# Antibody edits against an L-2-aminoadipate reductase carrier domain

The target is the carrier domain of the L-2-aminoadipate reductase large subunit from Candida glabrata.

Target (residues named without a prefix): SEFNQQEREIRDLWLECLPTKPTSISPEDSFFDLGGHSILATKMIFTVKKQLNVELPLGTIFKYPTIKAFAAEVSRLK

Starting Fv (H: for heavy, L: for light, each chain numbered sequentially): VH: EVKLVESGGGLVAPGGSLKLSCAASGFTISKNYLSWVRQTPEKRLEWVAYILNEGDFRYYPDTVKGRFTISRDNAKNTLYLQMSSLKSEDTAIYYCIRDYSYFDYWGQGTTLTVSS VL: DVLMTQTPLSLPVSLGDQASISCRSSQTLRYTKNNNALEWYLQKPGQSPKLLIYRATNRASGVPDRFSGSGSGTDFTLKISRVEAEDLGVYYCFQRWDINLTFGGGTKLEIK

Computed backbone of the complex, before any changes:
Amino acid sequence: SEFNQQEREIRDLWLECLPTKPTSISPEDSFFDLGGHSILATKMIFTVKKQLNVELPLGTIFKYPTIKAFAAEVSRLK
Amino acid sequence: EVKLVESGGGLVAPGGSLKLSCAASGFTISKNYLSWVRQTPEKRLEWVAYILNEGDFRYYPDTVKGRFTISRDNAKNTLYLQMSSLKSEDTAIYYCIRDYSYFDYWGQGTTLTVSS
Amino acid sequence: DVLMTQTPLSLPVSLGDQASISCRSSQTLRYTKNNNALEWYLQKPGQSPKLLIYRATNRASGVPDRFSGSGSGTDFTLKISRVEAEDLGVYYCFQRWDINLTFGGGTKLEIK
């Protein structure tokens, strides 16, 4: 699967947060299927604010749980 | 060999303060999330603090928020728990825990007793 | 906060028996089909707790296959197919669905 630029940024941040390195990752993969949970979701929102200067509600990852959907929401709020 | 060794427990009067330490060996804490969990005299387990690998995120339950501070010194490979305004319900064995998706290693614990 | 209710509180068994321990949460722990944020820990007498099961069904490294976890959503079960002496102790379920992490009250597995 191909990632656009925003999706690659989100992918790299997710890989930094996730507890284990998945064997493969695609824009359609869910944060929670990759081993995410509430503490990691909170870290992800904090990391996006610090590294991409985009403030997201803490619930964003639950509403937009895939790299593709999450990245689109980040792009919308830039 | 992974080891987590807690220290600093003791007897403290209500309202007092105490700082717990946890020395890690056999792994580098800088790549790990860390937590403190306590076990009450009734054998209940209660999570009390969580800290991420850079120390940039700390989280606490309401029962200890504002009174307890978790911190880490990655250069010394050591985790800390600063406790203040101690209450009798804080009496427990305090475990230092390595957390990477789950609590995969628990120390032996150090005992805090809060009693007049 | 997510309330974790374990039953029974005490489970007397004979060695070689099957044992079954229940954990029920006050809300769903299911993130996805394959990720229920539920763990099981065993505290043997005189020891610190040790991880048995993560994500409801996955055995931690070194845990014998006589231990199995099942369930989804709000109802979870830990089974021991043939109880051995080293299995005695207190079993705790634990949730990490909510950021306010909580444990069940424990189930003591003991010899009749």
């Amino acid at each position: 699967s191909e990632f656009n630029q925003q999706e690659r940024e989100i992918r790299d941040l997710w890989l930094e947060c996730l507890p284990t390195k998945p064997t493969s990752i695609s824009p359609e993969d869910s944060f929670f299927d990759l081993g995410g949970h509430s503490i990691l979701a909170t870290k992800m929102i904090f990391t996006v604010k610090k590294q991409l200067n985009v403030e997201l509600p803490l619930g964003t990852i639950f509403k937009y749980p895939t790299i593709k959907a999450f990245a689109a929401e980040v792009s919308r709020l830039k | 060999e992974v080891k987590l060794v807690e220290s600093g427990g003791g007897l403290v009067a209500p309202g007092g303060s105490l700082k717990l330490s946890c020395a890690a060996s056999g792994f580098t804490i800088s790549k790990n999330y860390l937590s403190w969990v306590r076990q009450t005299p009734e054998k209940r387990l209660e999570w009390v603090a969580y800290i991420l690998n850079e120390g940039d995120f700390r989280y606490y339950p309401d029962t200890v928020k504002g009174r307890f501070t978790i911190s880490r010194d990655n250069a010394k490979n050591t985790l800390y728990l600063q406790m203040s305004s101690l209450k009798s319900e804080d009496t427990a064995i305090y475990y230092c825990i390595r957390d990477y998706s789950y609590f995969d290693y628990w120390g032996q614990g150090t005992t805090l007793t809060v009693s007049s | 906060d997510v309330l974790m209710t374990q039953t029974p509180l005490s489970l007397p068994v004979s060695l070689g028996d099957q044992a079954s321990i229940s954990c029920r949460s006050s809300q769903t722990l299911r993130y996805t089909k394959n990720n229920n944020a539920l763990e099981w820990y065993l505290q043997k007498p005189g020891q610190s707790p040790k991880l048995l099961i993560y994500r409801a069904t996955n055995r931690a490294s070194g845990v014998p296959d006589r231990f199995s976890g099942s369930g989804s959503g709000t109802d979870f079960t830990l089974k021991i197919s043939r109880v051995e002496a080293e299995d005695l102790g207190v079993y705790y379920c634990f949730q990490r669905w909510d950021i306010n992490l909580t444990f069940g009250g424990g189930t003591k597995l003991e010899i009749k």

All structures and binding outcomes here are computed predictions, not measurements.

## Mutant 1

Q: In the starting design, our template, H:Tyr33 hydrogen-bonds to Lys43 and the Cys17 backbone and packs on Leu40. H:Tyr50 touches Ile39. L:Tyr31 lies against Phe32, His37 and Phe62 and bonds to the Ser38 backbone. How does H:Y33I/H:Y50R/L:Y31S fare?

A: It ranks lower, with no reliable pose. Removing three aromatic rings probably costs too much packing, though no single edit can be blamed.

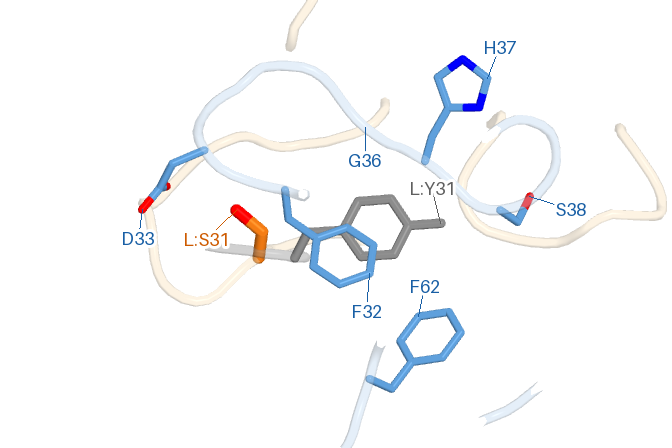
L:Y31S laid onto the template's pose near Phe32, His37 and Phe62, with the old side chain gray, the new one orange and target residues blue. In every panel, a dashed line is a polar contact in that particular model; the text goes by what most predictions agree on, which may be fewer bonds.

## Mutant 2

Q: In CDR-L1, beside L:Tyr31, L:Thr32 touches Phe32 and hydrogen-bonds to Asp33. What does L:Y31Q/L:T32L do?

A: The result is a predicted loss, again with an uncertain pose. Glutamine lacks a ring for the aromatic patch and leucine lacks a hydroxyl for Asp33, so either could matter.

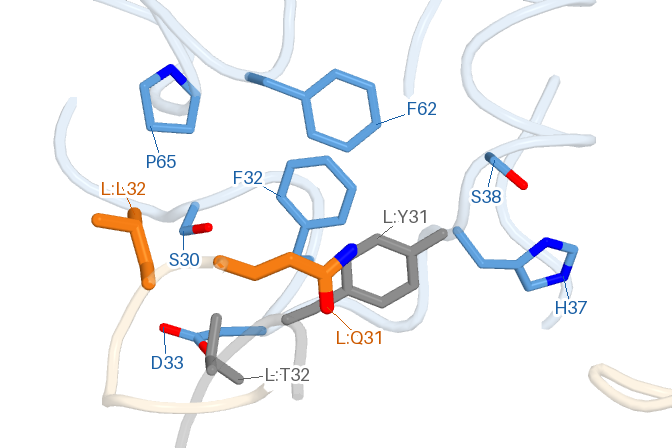
L:Y31Q/L:T32L with Phe32, Asp33, His37 and Phe62.

## Mutant 3

Q: H:Asp56 touches Phe46, L:Arg96 packs on His37 and bonds through its backbone to Ser38, and L:Leu101 meets Ile39. What follows from H:D56S/L:R96T/L:L101G?

A: It is predicted to destabilize the complex. No dependable pose emerges, but the shorter side chains may leave His37 and Ile39 poorly covered.

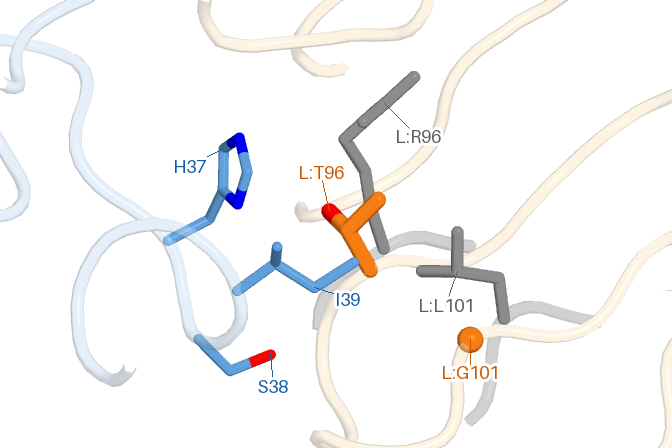
L:R96T/L:L101G with His37, Ser38 and Ile39.

## Mutant 4

Q: H:Ser101 in CDR-H3 rests on Pro19, and L:Tyr31 both packs in the aromatic patch and bonds to the Ser38 backbone. How does H:S101G/L:Y31F compare?

A: It ranks higher and becomes the template. L:Phe31 keeps Phe32, His37 and Phe62 without the hydrogen bond, while H:Gly101 only grazes Pro19. H:Phe57 shifts from Thr42 to Lys43 and Phe46, H:Tyr59 gains Ile39, and L:Arg96 and L:Asp98 lose backbone bonds to Ser38. The patch may prefer a nonpolar ring, although this pair cannot separate the edits.

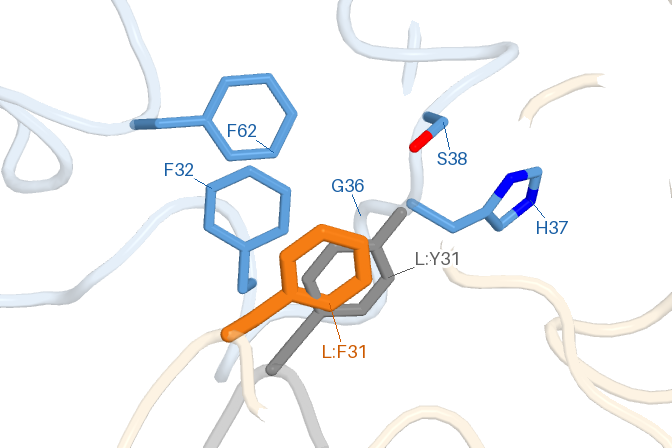
L:Y31F with Phe32, His37, Ser38 and Phe62.

## Mutant 5

Q: H:Tyr50 packs on Ile39, H:Tyr100 now on Thr20, and L:Phe31 on the aromatic patch. Where does H:Y50L/H:Y100R/L:F31W rank?

A: Lower than the template. H:Leu50 and L:Trp31 keep their predecessors' partners, but H:Arg100 finds no lasting contact. Losing Thr20 may contribute, as may a poorer fit of the other two side chains.

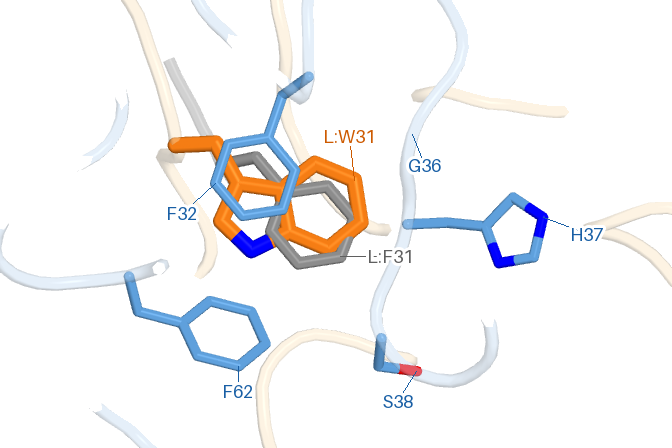
L:F31W with Phe32, His37 and Phe62.

## Mutant 6

Q: H:Phe57 lies against Lys43 and Phe46, and L:Leu101 against Ile39. What is the effect of H:F57H/L:L101Y?

A: The ranking is essentially unchanged, and the template stays. H:His57 keeps both partners. L:Tyr101 packs on His37 and Ile39 and hydrogen-bonds to His37 and the Ser38 and Ile39 backbones. These extra bonds may only repay the cost of burying polar groups, or the edits may offset each other.

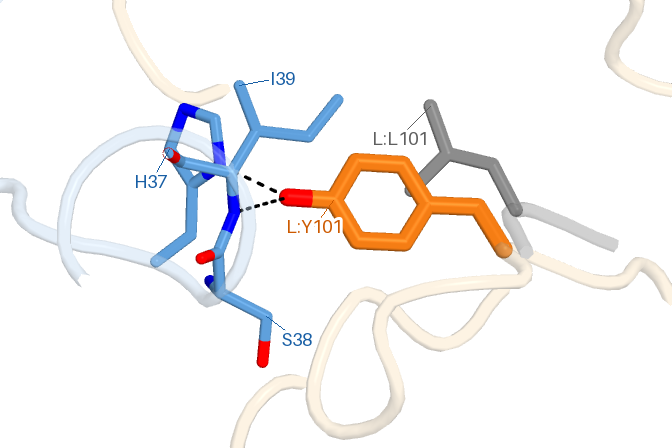
L:L101Y with His37, Ser38 and Ile39.

## Mutant 7

Q: H:Leu52 packs on Lys43 and H:Tyr100 on Thr20, while L:Arg96 touches and hydrogen-bonds to His37. What comes of H:L52F/H:Y100K/L:R96L?

A: A predicted gain makes this the new template. H:Phe52 reaches Ile39 as well as Lys43, and the H:Lys100 backbone bonds to Thr20. L:Leu96 still packs on His37, and its backbone bonds to Ser38, as does that of L:Asp98. H:Asp99 now hydrogen-bonds to His37. Better nonpolar packing and this change of partner for His37 plausibly help, but the credit cannot be divided.

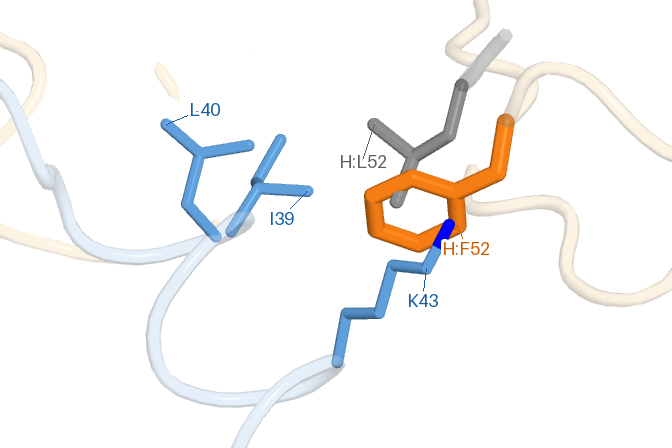
H:L52F with Ile39, Leu40 and Lys43.

## Mutant 8

Q: H:Phe57 in CDR-H2 now packs only on Phe46. How does H:F57D fare?

A: It is predicted to stabilize the complex and is carried forward as the template. H:Asp57 forms a salt bridge with Lys43, which loses its bond to H:Asn53, and L:Ile99 gains Thr42. Pairing the lysine's charge appears to be worth more than the ring's contact.

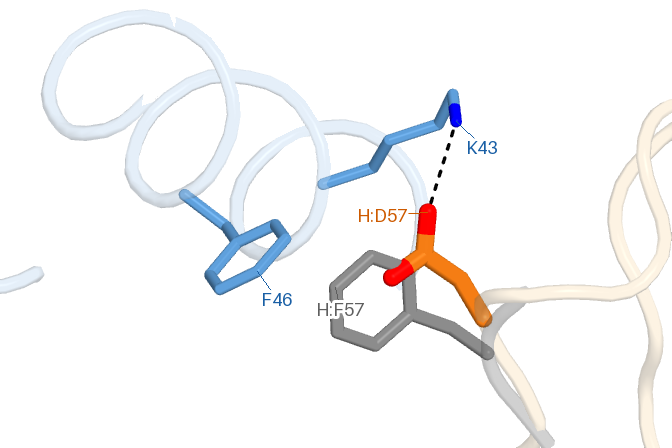
H:F57D with Lys43 and Phe46.

## Mutant 9

Q: L:Phe31 sits against Phe32, His37 and Phe62. What happens with L:F31Y alone?

A: The mutant ranks lower. Tyrosine keeps the packing and restores the bond to the Ser38 backbone, but L:Thr32 stops packing on Asp33, and L:Asn35 trades its Gly36 backbone bond for one to Asp33. The hydroxyl may nudge the loop out of place, which suggests that L:Y31F helped in mutant 4.

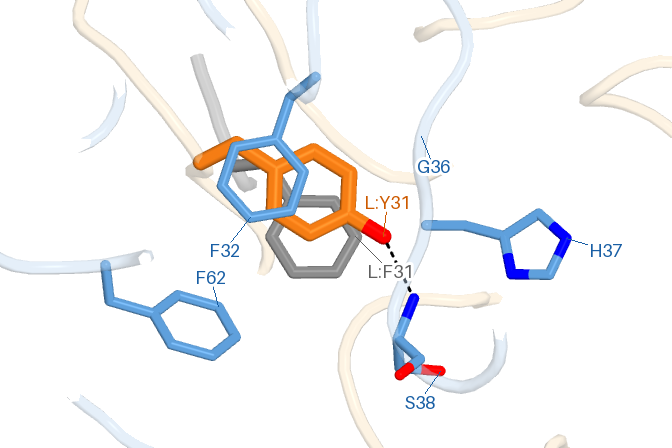
L:F31Y with Phe32, Gly36, His37, Ser38 and Phe62.

## Mutant 10

Q: H:Asp99 in CDR-H3 hydrogen-bonds to His37. What does H:D99R do?

A: It brings a large predicted loss. H:Arg99 hardly reaches His37, and H:Tyr33 loses its Glu16 backbone bond and its packing on Cys17 and Pro19. H:Asp57 gains Phe46 and a salt bridge to the target's Lys50, without rescuing the result. A long cation probably cannot replace the compact acceptor and displaces its neighbors.

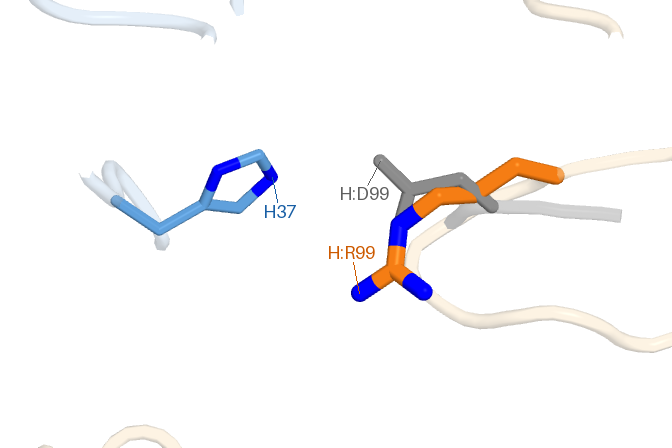
H:D99R with His37.

## Mutant 11

Q: L:Thr32 packs on and hydrogen-bonds to Asp33, and L:Ile99 rests on Thr42. How does L:T32S/L:I99L compare?

A: It ranks far lower. L:Ser32 only brushes Asp33, L:Leu99 meets Ile39 instead of Thr42, and L:Asn35 again swaps Gly36 for Asp33. Both edits remove a beta-branched side chain, whose shape may hold these contacts in place.

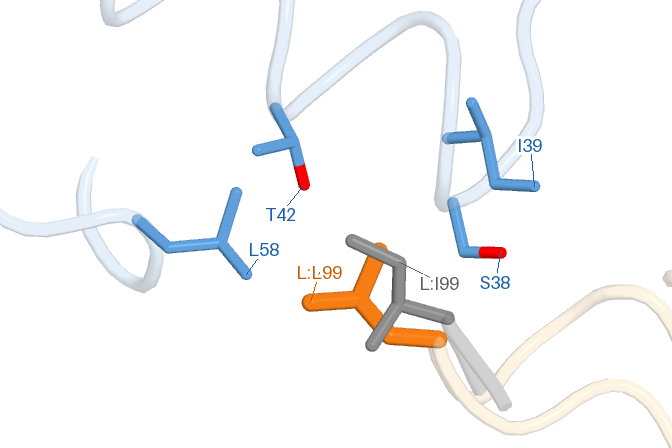
L:I99L with Ser38, Ile39, Thr42 and Leu58.

## Mutant 12

Q: H:Tyr33 bonds to the Glu16 and Cys17 backbones and packs on Cys17, Pro19 and Leu40. H:Gly101 skims Pro19, Gly35, His37 and Leu40, and L:Phe31 occupies the aromatic patch. What about H:Y33F/H:G101I/L:F31Y?

A: This mutant is predicted to destabilize the complex strongly. H:Phe33 still packs but makes no hydrogen bonds, H:Ile101 makes only glancing contact, and L:Tyr31 gains the Ser38 backbone but loses His37. The bonds from H:Lys100 to Thr20 and L:Thr32 to Asp33 also go. L:F31Y alone costs less, so the missing hydroxyl or added bulk in the heavy chain probably deepens the loss.

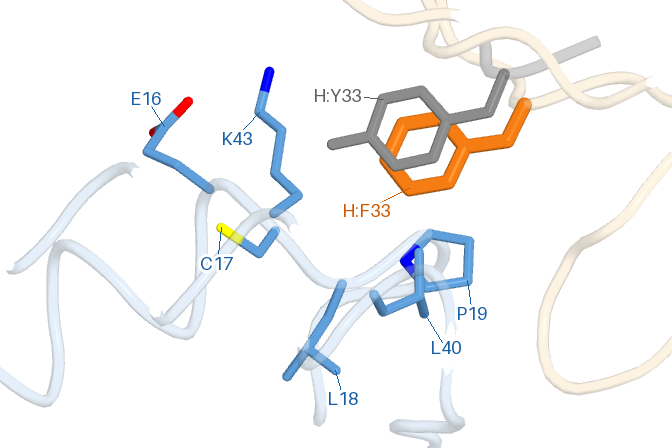
H:Y33F with Glu16, Cys17, Leu18, Pro19 and Leu40.

## Mutant 13

Q: H:Tyr59 packs on Ile39 and Thr42, H:Gly101 lies close to Pro19 and His37, and L:Arg55 grazes Gly35. What follows from H:Y59N/H:G101A/L:R55Q?

A: The predicted loss is large, and the pose cannot be trusted. Removing the ring from Ile39 and Thr42, or crowding the space by the glycine, might be responsible, but there are no reliable contacts to check.

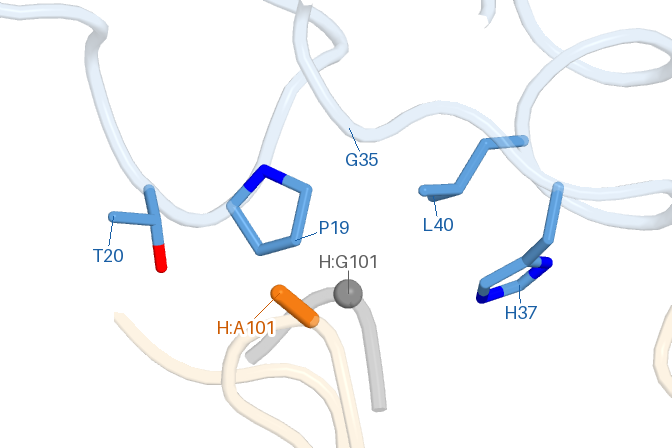
H:G101A laid onto the template's pose near Pro19, Gly35, His37 and Leu40.

## Mutant 14

Q: H:Tyr33 combines hydrogen bonds with packing around Cys17, while L:Leu96 touches His37 and bonds through its backbone to Ser38. Where does H:Y33R/L:L96I rank?

A: Far lower than the template. H:Arg33 bonds to the Glu16, Cys17 and Leu18 backbones but gives up the ring's packing, and H:Lys100 loses Thr20. L:Ile96 keeps leucine's contacts, so the missing ring is the likelier cause, though it is not isolated.

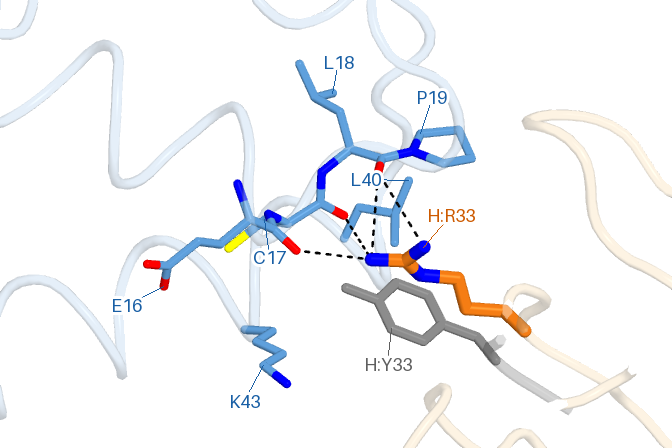
H:Y33R with Glu16, Cys17, Leu18, Pro19 and Leu40.

## Mutant 15

Q: H:Tyr59 covers Ile39 and Thr42, and L:Leu101 also touches Ile39. What is the effect of H:Y59V/L:L101F?

A: It ranks much lower. H:Val59 keeps Ile39 but loses Thr42, and L:Phe101 adds His37. Meanwhile, L:Thr32 loses Asp33 and L:Asn35 loses Gly36. Since a ring at L:101 was tolerated in mutant 6, shortening H:Tyr59 may be the main cost, although phenylalanine also lacks that ring's hydroxyl.

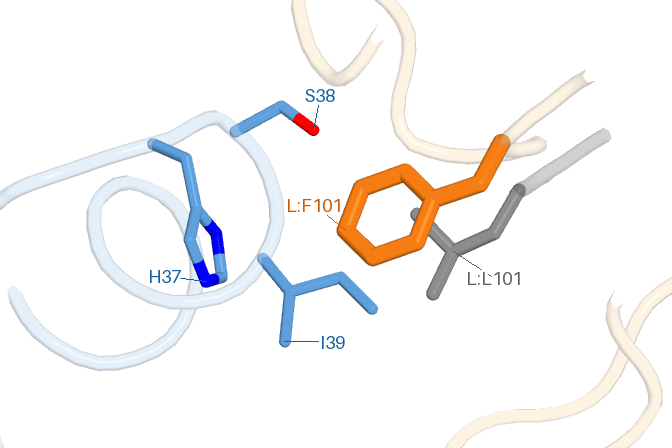
L:L101F with His37, Ser38 and Ile39.

## What this target wants from a binder

The best design is mutant 8, carrying H:L52F/H:F57D/H:Y100K/H:S101G/L:Y31F/L:R96L. It ranks far higher than the start, and its predicted interface is confident.

Final sequences: VH: EVKLVESGGGLVAPGGSLKLSCAASGFTISKNYLSWVRQTPEKRLEWVAYIFNEGDDRYYPDTVKGRFTISRDNAKNTLYLQMSSLKSEDTAIYYCIRDKGYFDYWGQGTTLTVSS VL: DVLMTQTPLSLPVSLGDQASISCRSSQTLRFTKNNNALEWYLQKPGQSPKLLIYRATNRASGVPDRFSGSGSGTDFTLKISRVEAEDLGVYYCFQLWDINLTFGGGTKLEIK

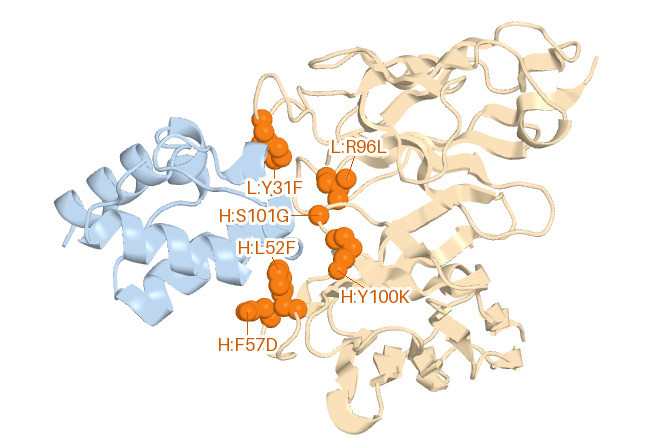
The final complex, with the target pale blue, the binder pale orange and the side chains changed from the start as orange spheres.

Single edits give the firmest lessons. The predictions favor aspartate at H:57 to pair with Lys43, aspartate over arginine at H:99 beside His37, and phenylalanine over tyrosine at L:31 against Phe32, His37 and Phe62.

Combined edits point, less certainly, to tyrosine at H:33, whose ring packs on Cys17, Pro19 and Leu40 while its hydroxyl reaches the target's backbone. Around Ile39, the favored design places aromatic rings at H:50, H:52 and H:59 and leucine at L:101. L:Leu96 covers His37, L:Ile99 meets Thr42, and L:Thr32 bonds to Asp33. Binder backbone atoms hold Ser38 from L:96 and L:98, and Thr20 from H:100.

The predictions argue against stripping rings from H:33, H:59 or L:31, adding bulk at H:Gly101, and assuming that similar side chains are interchangeable. They also caution against chasing hydrogen bonds, since an extra one can come with no benefit, or with a predicted loss when neighboring contacts shift.